# Nanobody mutations against a TetR family transcriptional regulator

The target is a TetR family transcriptional regulator, one of a group of largely helical bacterial DNA-binding proteins. The binder is a 126-residue nanobody (VHH).

Target sequence: MTAKRGRPRNMETQNAILAAAYELLLEHGFAAITVEKIAERAQVSKATIYKWWPNKGAVIMDGYMSAMTARLPVPDTGSVFEDVRIHASNMIQFLTSQDGKAITEIIGEGQSDPGLAVEYRTRYIQPRRREAWGIIEKGVTRGELKSDLDIGLCIDMIYGPVFYRMLVTGEPMDPEFVQRLLDSLFAGIKSK

Starting binder sequence: QVQLVESGGGLVQAGGSLRLSCAASGNIFIIKSMGWYRQTPGSQRELVATIGNAFGKFAGNTNYVDSVKGRFTISGDNAKNTVYLQMSSLKPEDTAVYYCNLRSYDIDEGFLYDYWGQGTQVTVSS

Co-folded model of the target and the binder:
């Protein structure tokens, strides 16, 4: 049976473009990358890239997300505390690693570039918040958490301190920090 | 349009083994992950196993529900966009409809989409 055509895609070419964007991000940082350099690395034309990505922020964020998704599966241990601990710890490990640290530059650039801010919010922040939302909802359903939680605020309270340290204070985010953060939060949101 | 084709289900005695496969085809944009979920009547679909995908490659980062750890193994074949679930030491409580999942990102619309297979029945007799 022939697959139906909606929006035809060449997945191998798309993956080559995303890999090139991510490799250049690791090698040179966000500011030094151009769509021309991505096209050259992936051995495609700029027009081919623009067929799927409107700007360098979009293609670089999708490349970053592809690398991150492979390393950060969503935990489902049966315990909301453990799942949040794993999710936050793995995110911190990635964000502070050589493979993930470029996100701070991208967020910084986005403070004065609204188009870039839309790209990292849509392609990175929103999907990550949906993952965390699902973890918290399971905790509510299982009776581990209060039934009337503002789940969005809970997510902000988990990850807000992470981004505050990463973007503002520069203080370390070791496992003891994660543990103390979560102990404090869960004392306020546990049903028991 | 994405199609997921599952195979390998069936009836097996407790302690036995099955291998499920799921082949993905069609206009797949960016694969984020593939995996297996299962459902019994009257229950919500639950995660069994997932494997992440980076740049078109199954990267080996896997996640399992605790009840199958050590018994089930998820793996992928990059060339075929196919994932497998090797199920060993099967128990009657593993009886369920098993669904393949593909999570994909559509860059034109900026959304994550979940695609699901039709499901394949696994029945483990005691």
């Amino acid at each position: 049976m022939t697959a139906k055509r909606g929006r035809p895609r060449n997945m191998e070419t798309q993956n080559a473009i995303l890999a090139a964007a991510y490799e250049l991000l690791l090698e040179h940082g966000f500011a030094a990358i151009t769509v021309e350099k991505i096209a050259e690395r992936a051995q495609v034309s700029k027009a081919t890239i623009y067929k799927w990505w409107p700007n360098k922020g979009a293609v670089i964020m999708d490349g970053y997300m592809s690398a991150m998704t492979a390393r950060l599966p969503v935990p489902d241990t049966g315990s909301v505390f453990e799942d949040v601990r794993i999710h936050a710890s793995n995110m911190i490990q990635f964000l502070t690693s050589q493979d993930g640290k470029a996100i701070t530059e991208i967020i910084g650039e986005g403070q004065s570039d609204p188009g870039l801010a839309v790209e990292y919010r849509t392609r990175y922040i929103q999907p990550r918040r949906r993952e965390a939302w699902g973890i918290i909802e399971k905790g509510v359903t299982r009776g581990e958490l209060k039934s009337d939680l503002d789940i969005g605020l809970c997510i902000d309270m988990i990850y807000g301190p992470v981004f505050y340290r990463m973007l503002v204070t520069g203080e370390p985010m070791d496992p003891e920090f994660v543990q103390r953060l979560l102990d404090s939060l869960f004392a306020g949101i546990k049903s028991k | 349009q994405v199609q997921l084709v599952e195979s390998g289900g069936g009836l097996v005695q407790a302690g036995g083994s099955l291998r499920l496969s799921c082949a993905a085809s069609g206009n797949i944009f960016i694969i984020k992950s593939m995996g297996w979920y299962r459902q019994t009547p009257g229950s919500q679909r639950e995660l069994v196993a997932t494997i992440g995908n980076a740049f078109g490659k199954f990267a080996g980062n896997t996640n399992y529900v605790d009840s199958v750890k050590g018994r089930f193994t998820i793996s992928g074949d990059n060339a075929k966009n196919t994932v497998y679930l090797q199920m060993s030491s099967l128990k009657p409580e593993d009886t369920a409809v098993y669904y393949c999942n593909l999570r994909s990102y559509d860059i034109d619309e900026g959304f994550l989409y979940d695609y699901w297979g039709q499901g394949t029945q696994v029945t483990v007799s005691s």

The site is formed mostly by helices, with some adjoining loops. Its target residues include the nonpolar L18, A19 and M65, the aromatic Y22, W52 and W53, and the charged D62, R123 and E131. Numbering is sequential along each chain and follows no antibody scheme.

All structures and binding effects described here are computed, not measured. Each round mutates the working design, meaning the best binder so far. At first this is the starting sequence, which has no reliably modelled position on the target.

## Round 1: A54K and Y105R

Binder A54 in CDR2 and Y105 in CDR3, neither with assignable contacts, both become positively charged. The binder is now predicted to bind less readily. Its placement remains uncertain, so no contact explains the loss, and both mutations are dropped.

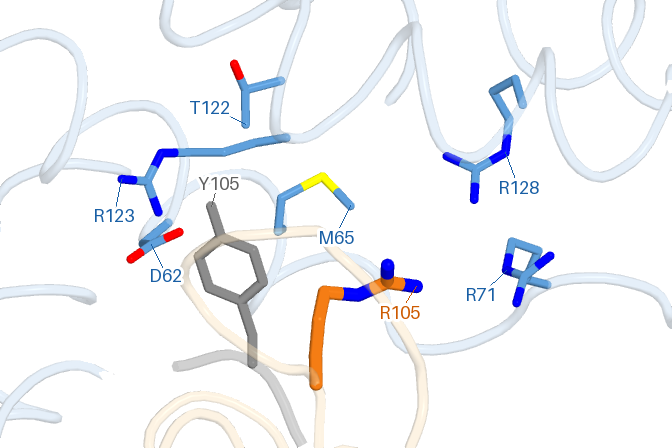
Y105R near target D62, M65 and R123, with the old side chain in gray, the new one in orange and target residues in blue. Each close-up shows one of several predicted models, with close polar atoms joined by dashes; the description keeps to bonds found in a majority of the models.

## Round 2: G52D and G56P

Two CDR2 glycines without established partners become aspartate and proline. The variant is predicted to underperform the working design and is discarded. It has no dependable pose, though replacing glycines may restrict the shapes the loop can adopt.

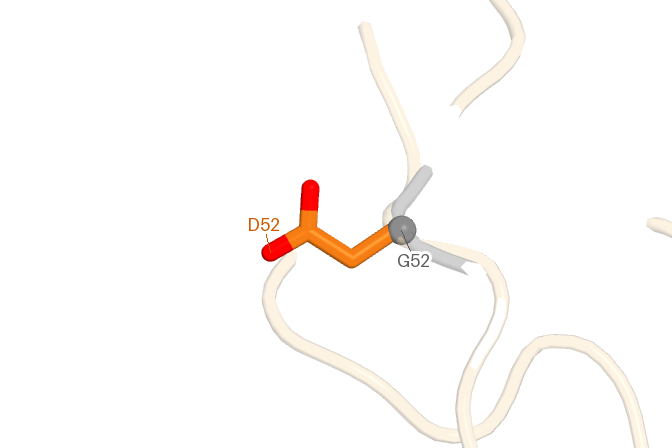
G52D, with the old binder overlaid on the new pose and no target residue close enough to draw.

## Round 3: G52N and G56S

The same glycines take small, uncharged polar side chains. Here the mutations lower predicted binding and are set aside. The pose is still unresolved, and these milder replacements cannot show which glycine matters.

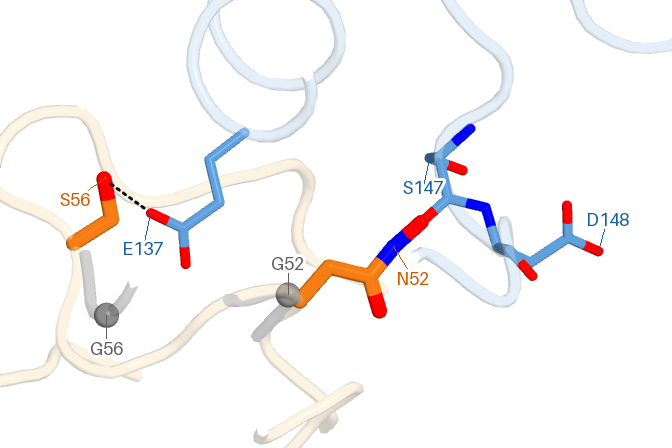
G52N and G56S near target E137, S147 and D148, with the old binder overlaid on the new pose.

## Round 4: F55V and G56K

In CDR2, still without defined contacts, F55 shrinks to valine and G56 gains a long, charged side chain. The swap gives a weaker predicted binder, which is not kept. No trustworthy interface emerges to explain the result.

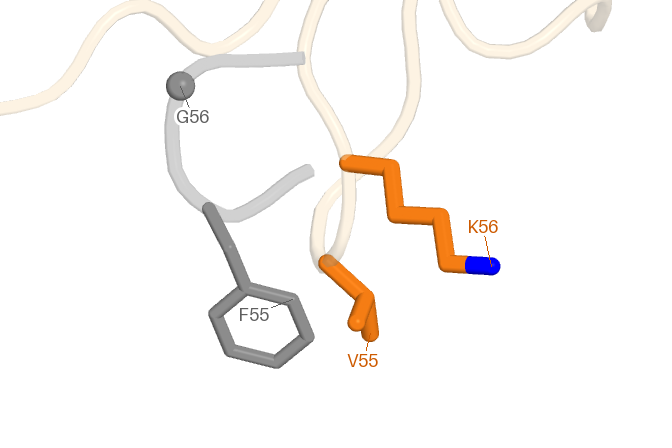
F55V and G56K, with the old binder overlaid on the new pose and no target residue within drawing range.

## Round 5: G26K and F55M

G26 in CDR1 becomes lysine and F55 becomes a flexible methionine; neither original has a known partner. The computed verdict is a loss. Placement stays uncertain, and the working design is unchanged.

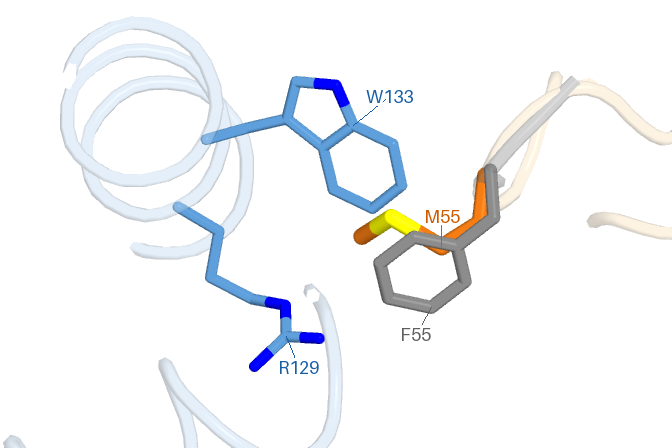
F55M near target R129 and W133, with the old binder overlaid on the new pose.

## Round 6: N27I and I31D

In CDR1, where no contacts are established, position 27 turns nonpolar and position 31 acidic. Predicted affinity is lower than that of the working design. The pair is dropped, with no settled pose to suggest a cause.

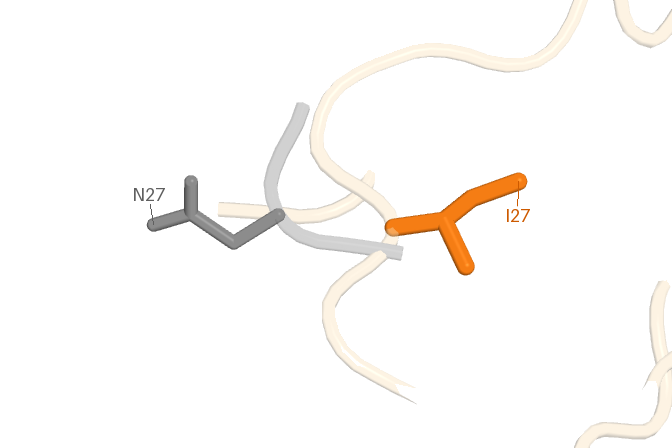
N27I, with the old binder overlaid on the new pose and no target residue near enough to show.

## Round 7: F55T and D106L

F55 becomes a small, polar threonine, and D106 in CDR3 becomes leucine; neither has defined contacts beforehand. The binder is expected to bind less readily. It again lacks a reliable placement, so the starting sequence remains the working design.

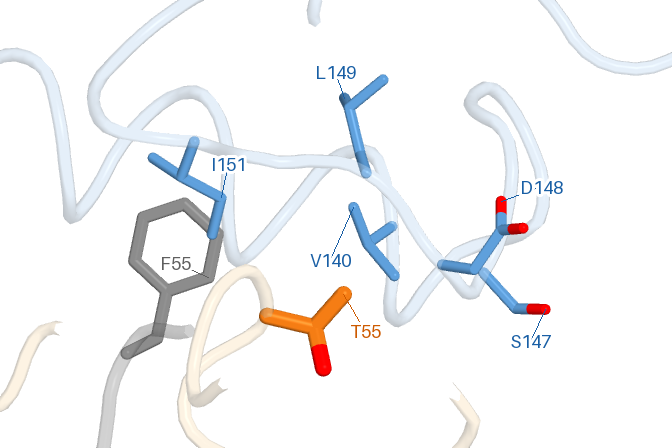
F55T near target V140, L149 and I151, with the old binder overlaid on the new pose.

## Round 8: K32L and D108E

K32 in CDR1 loses its charge, and D108 in CDR3 lengthens by one methylene. Neither has an assignable partner beforehand. The variant is predicted to outperform the working design by a wide margin and replaces it.

A confident pose appears. Binder L32 rests against target S66 and T69, while binder E108 hydrogen-bonds to target W52 and lies against it. Leucine probably covers these small side chains without the cost of burying a charge, and glutamate may reach the tryptophan more easily than aspartate. Because the mutations arrive together, neither can take sole credit.

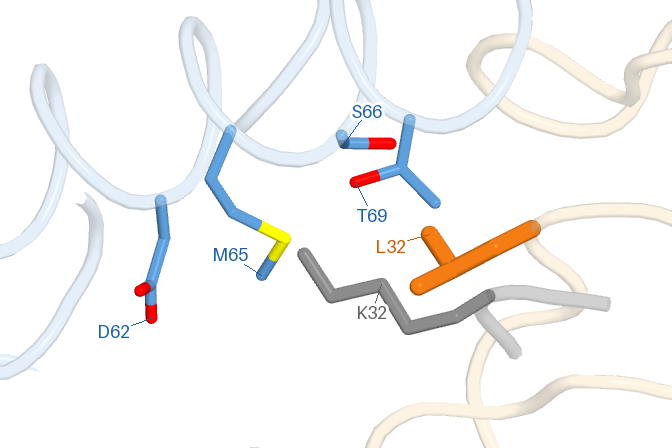
K32L beside target D62, M65, S66 and T69.

## Round 9: F55L and I107N

Binder F55 sits against target L18, A19, Y22, G63 and A67, and binder I107 against Q14, W52 and W53. Here the mutations lower predicted binding sharply and are rejected.

The pose shifts. L55 loses Y22 and G63 but forms backbone hydrogen bonds with target S66, while N107 leaves the tryptophans and hydrogen-bonds to target D62. Binder F29 and I30 gain contacts, but L32 loses S66 and T69. The new interactions probably fail to repay the lost packing.

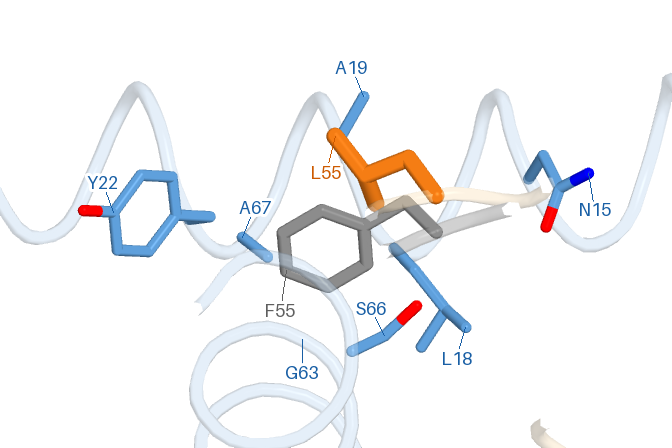
F55L among target L18, A19, Y22, G63, S66 and A67.

## Round 10: N27V and N53K

Binder N27 in CDR1 only grazes target R5 and G6, and N53 in CDR2 grazes A70. With valine and lysine swapped in, the predicted binder is weaker and is not retained.

V27 brushes target M11, and K53 stays marginally in contact with A70. Binder R103 also loses its proximity to the like-charged target R128. These changes do not explain the decline.

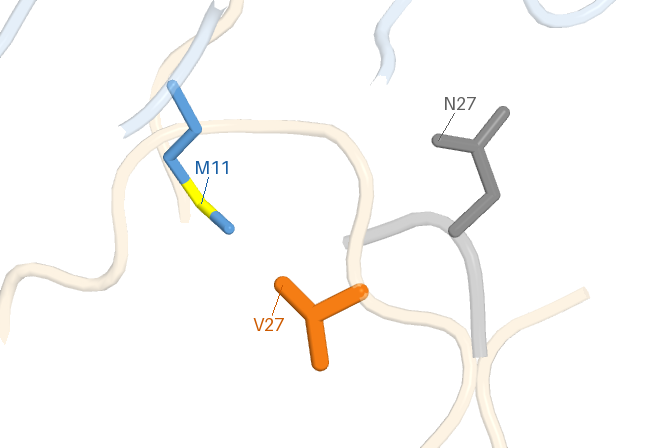
N27V near target M11, with the old binder overlaid on the new pose.

## Round 11: L32N and F55L

Binder L32, which covers target S66 and T69, becomes polar, and F55 gives up the ring that meets L18, A19 and Y22. The computed verdict is a large loss, and the variant is discarded. The pose is no longer reliable, plausibly because two nonpolar anchors are disturbed at once.

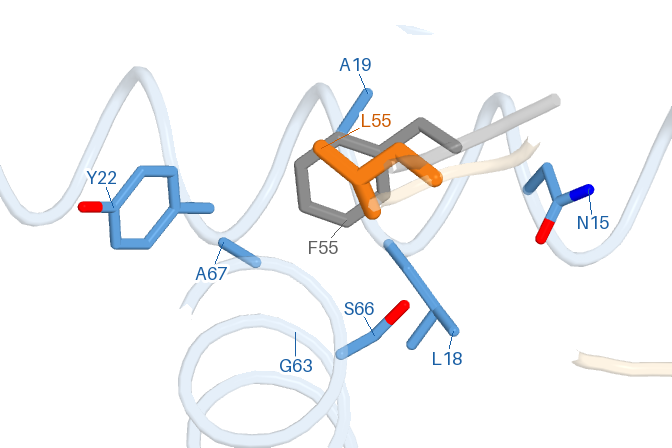
F55L with target L18, A19, Y22 and G63.

## Round 12: L32N and F55A

L32 on target S66 and T69 again becomes asparagine, while F55 on the patch around Y22 is cut back to alanine. Predicted affinity is far lower, and the working design stands. No dependable pose survives. Since this round and the previous one share L32N, the cost of removing the ring is not isolated.

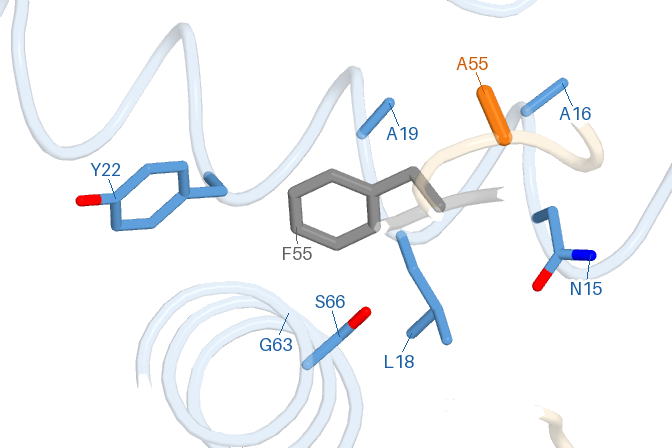
F55A with target N15, L18, A19 and Y22.

## Round 13: A54V and G110R

Binder A54 lightly touches target A70, and G110 in CDR3 has no consistent partner. With valine and arginine in place, the binder is predicted to bind more readily and becomes the working design.

V54 still only skims A70, whereas R110 lies against target R123. The two positive charges should repel, but arginines can stack their flat guanidinium groups, and the added packing may outweigh that penalty. The contribution of each mutation is unresolved.

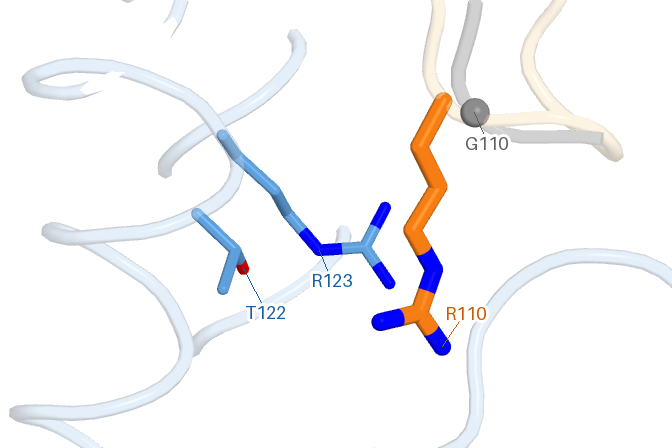
G110R beside target T122 and R123.

## Round 14: F29Y and V54I

Binder F29 in CDR1 has only a slight contact with target M11, as V54 does with A70. The variant is predicted to perform like the working design, which is retained.

Y29 now leans on target R7 and I54 on R71. These contacts with flexible arginines may be too exposed to add much, or the two effects may cancel.

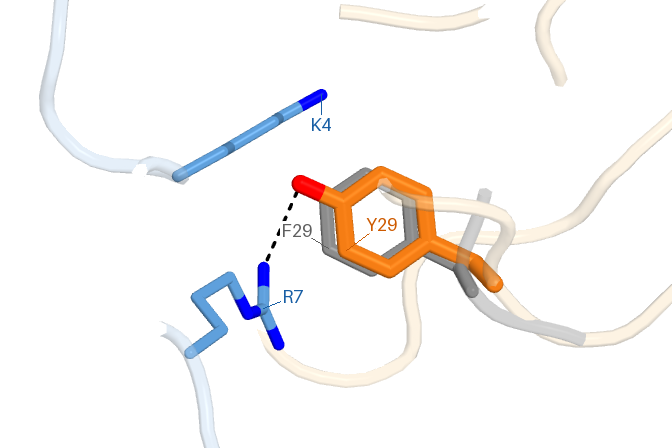
F29Y near target K4 and R7.

## Round 15: I30F and L112R

Binder I30 in CDR1 brushes target M11, Q14 and N15, while L112 in CDR3 rests on M65 and P127. Here the mutations greatly lower predicted binding and are dropped.

The binder loses its defined placement. Arginine is probably a poor match for the nonpolar surface that leucine covers, although the bulkier F30 could also contribute.

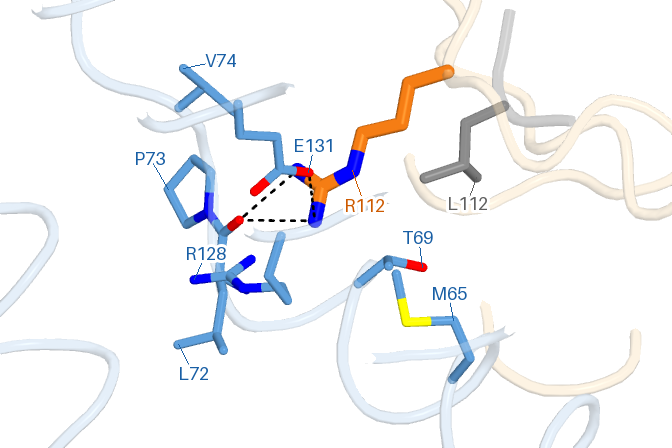
L112R with target M65, T69, R128 and E131.

## Round 16: I30V and L112N

I30, at the edge of target M11, Q14 and N15, shrinks to valine, and L112, on M65 and P127, becomes asparagine. The swap yields a much weaker predicted binder and is not carried forward.

Binder V30 gains target L18 and I31 gains M11, but N112 leaves M65 and P127 and only grazes E131. Together with round 15, this suggests that position 112 needs a nonpolar side chain, though position 30 changes both times.

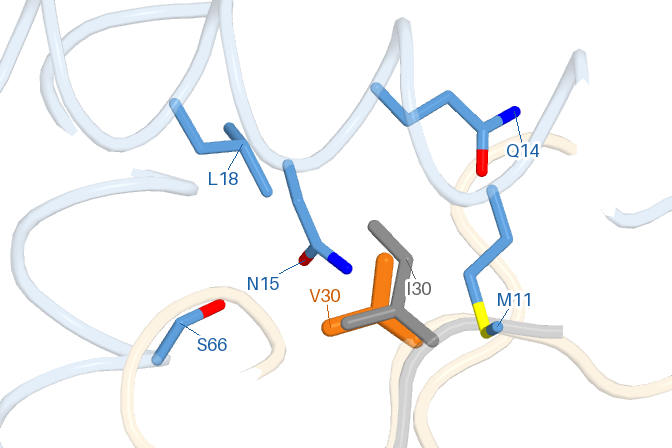
I30V among target M11, Q14, N15 and L18.

## Round 17: V54L and I107V

Binder V54 skims target A70, and I107 currently rests on Q14 and W53. Both stay aliphatic, with one growing and the other shrinking. The computed verdict is a gain, and the pair enters the working design.

L54 settles against target A67, while V107 keeps Q14 and W53 and also meets W52. Leucine may reach farther along the helix, and valine may fit more snugly beside the tryptophans. Either or both could account for the gain.

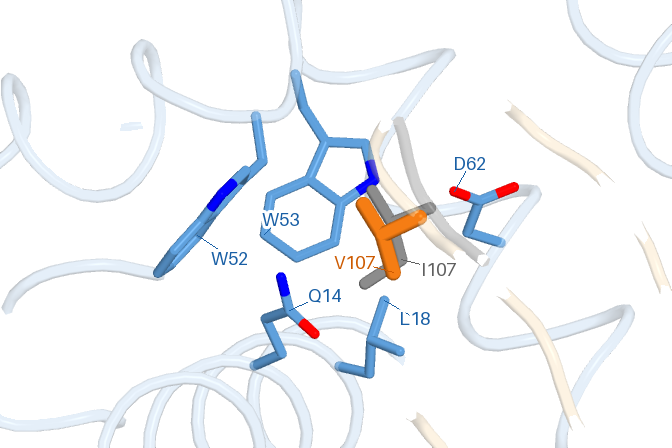
I107V among target Q14, L18, W52 and W53.

## Round 18: R103L and Y105F

In CDR3, binder R103 forms a salt bridge with target E131, and Y105 hydrogen-bonds to D62 while lying against D62 and M65. Predicted affinity is lower for the variant, and the working design is kept.

L103 only brushes target T69. F105 still touches D62 but loses the hydrogen bond and M65. The loss of polar partners for these acidic target residues is the likely cause, though the two effects are not separated.

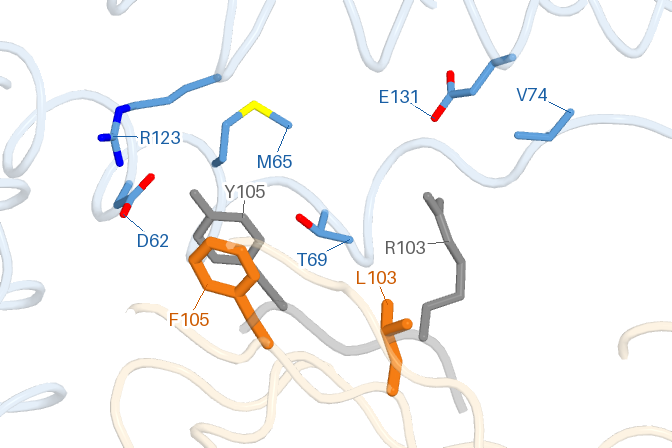
R103L and Y105F with target D62, M65, T69 and E131.

## What the predictions favor against this target

The best design is that of round 17, carrying K32L, A54L, I107V, D108E and G110R relative to the start. It is predicted to bind far better than the starting nanobody, and its modelled interface is confident.

Final binder sequence: QVQLVESGGGLVQAGGSLRLSCAASGNIFIILSMGWYRQTPGSQRELVATIGNLFGKFAGNTNYVDSVKGRFTISGDNAKNTVYLQMSSLKPEDTAVYYCNLRSYDVEERFLYDYWGQGTQVTVSS

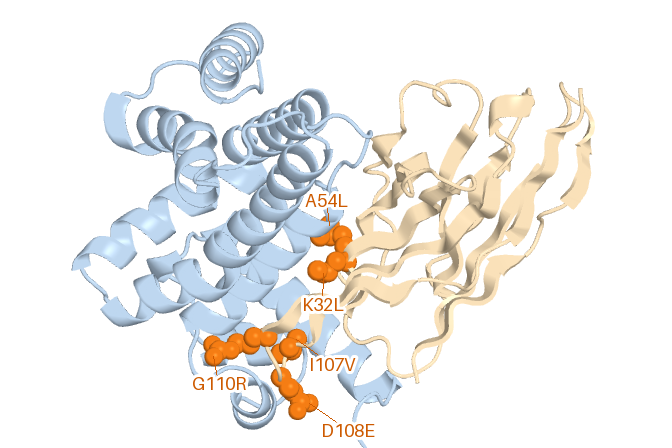
The whole final complex, with the target in pale blue, the binder in pale orange and side chains that differ from the start as orange spheres.

The predictions favor nonpolar side chains along the target's helices: binder F55 against L18, A19, Y22 and G63, L32 on S66 and T69, and L54 on A67. A compact aliphatic residue at binder position 107 suits target W52 and W53, and I30 covers Q14 and N15.

They also favor matched polar partners, with binder R103 at target E131, Y105 at D62 and E108 at W52. Binder R110 is accommodated against R123 despite the shared charge. Other contacts are untested by mutation: binder T50 in CDR2 meets target P73, and framework residues Q44, N61 and N63 meet R142, R71 and P73, respectively.

The predictions argue against polar residues at binder positions 32, 107 and 112, against removing the F55 ring, and against stripping the polar groups from R103 and Y105. Every round changes two residues, so these preferences are inferences from paired mutations.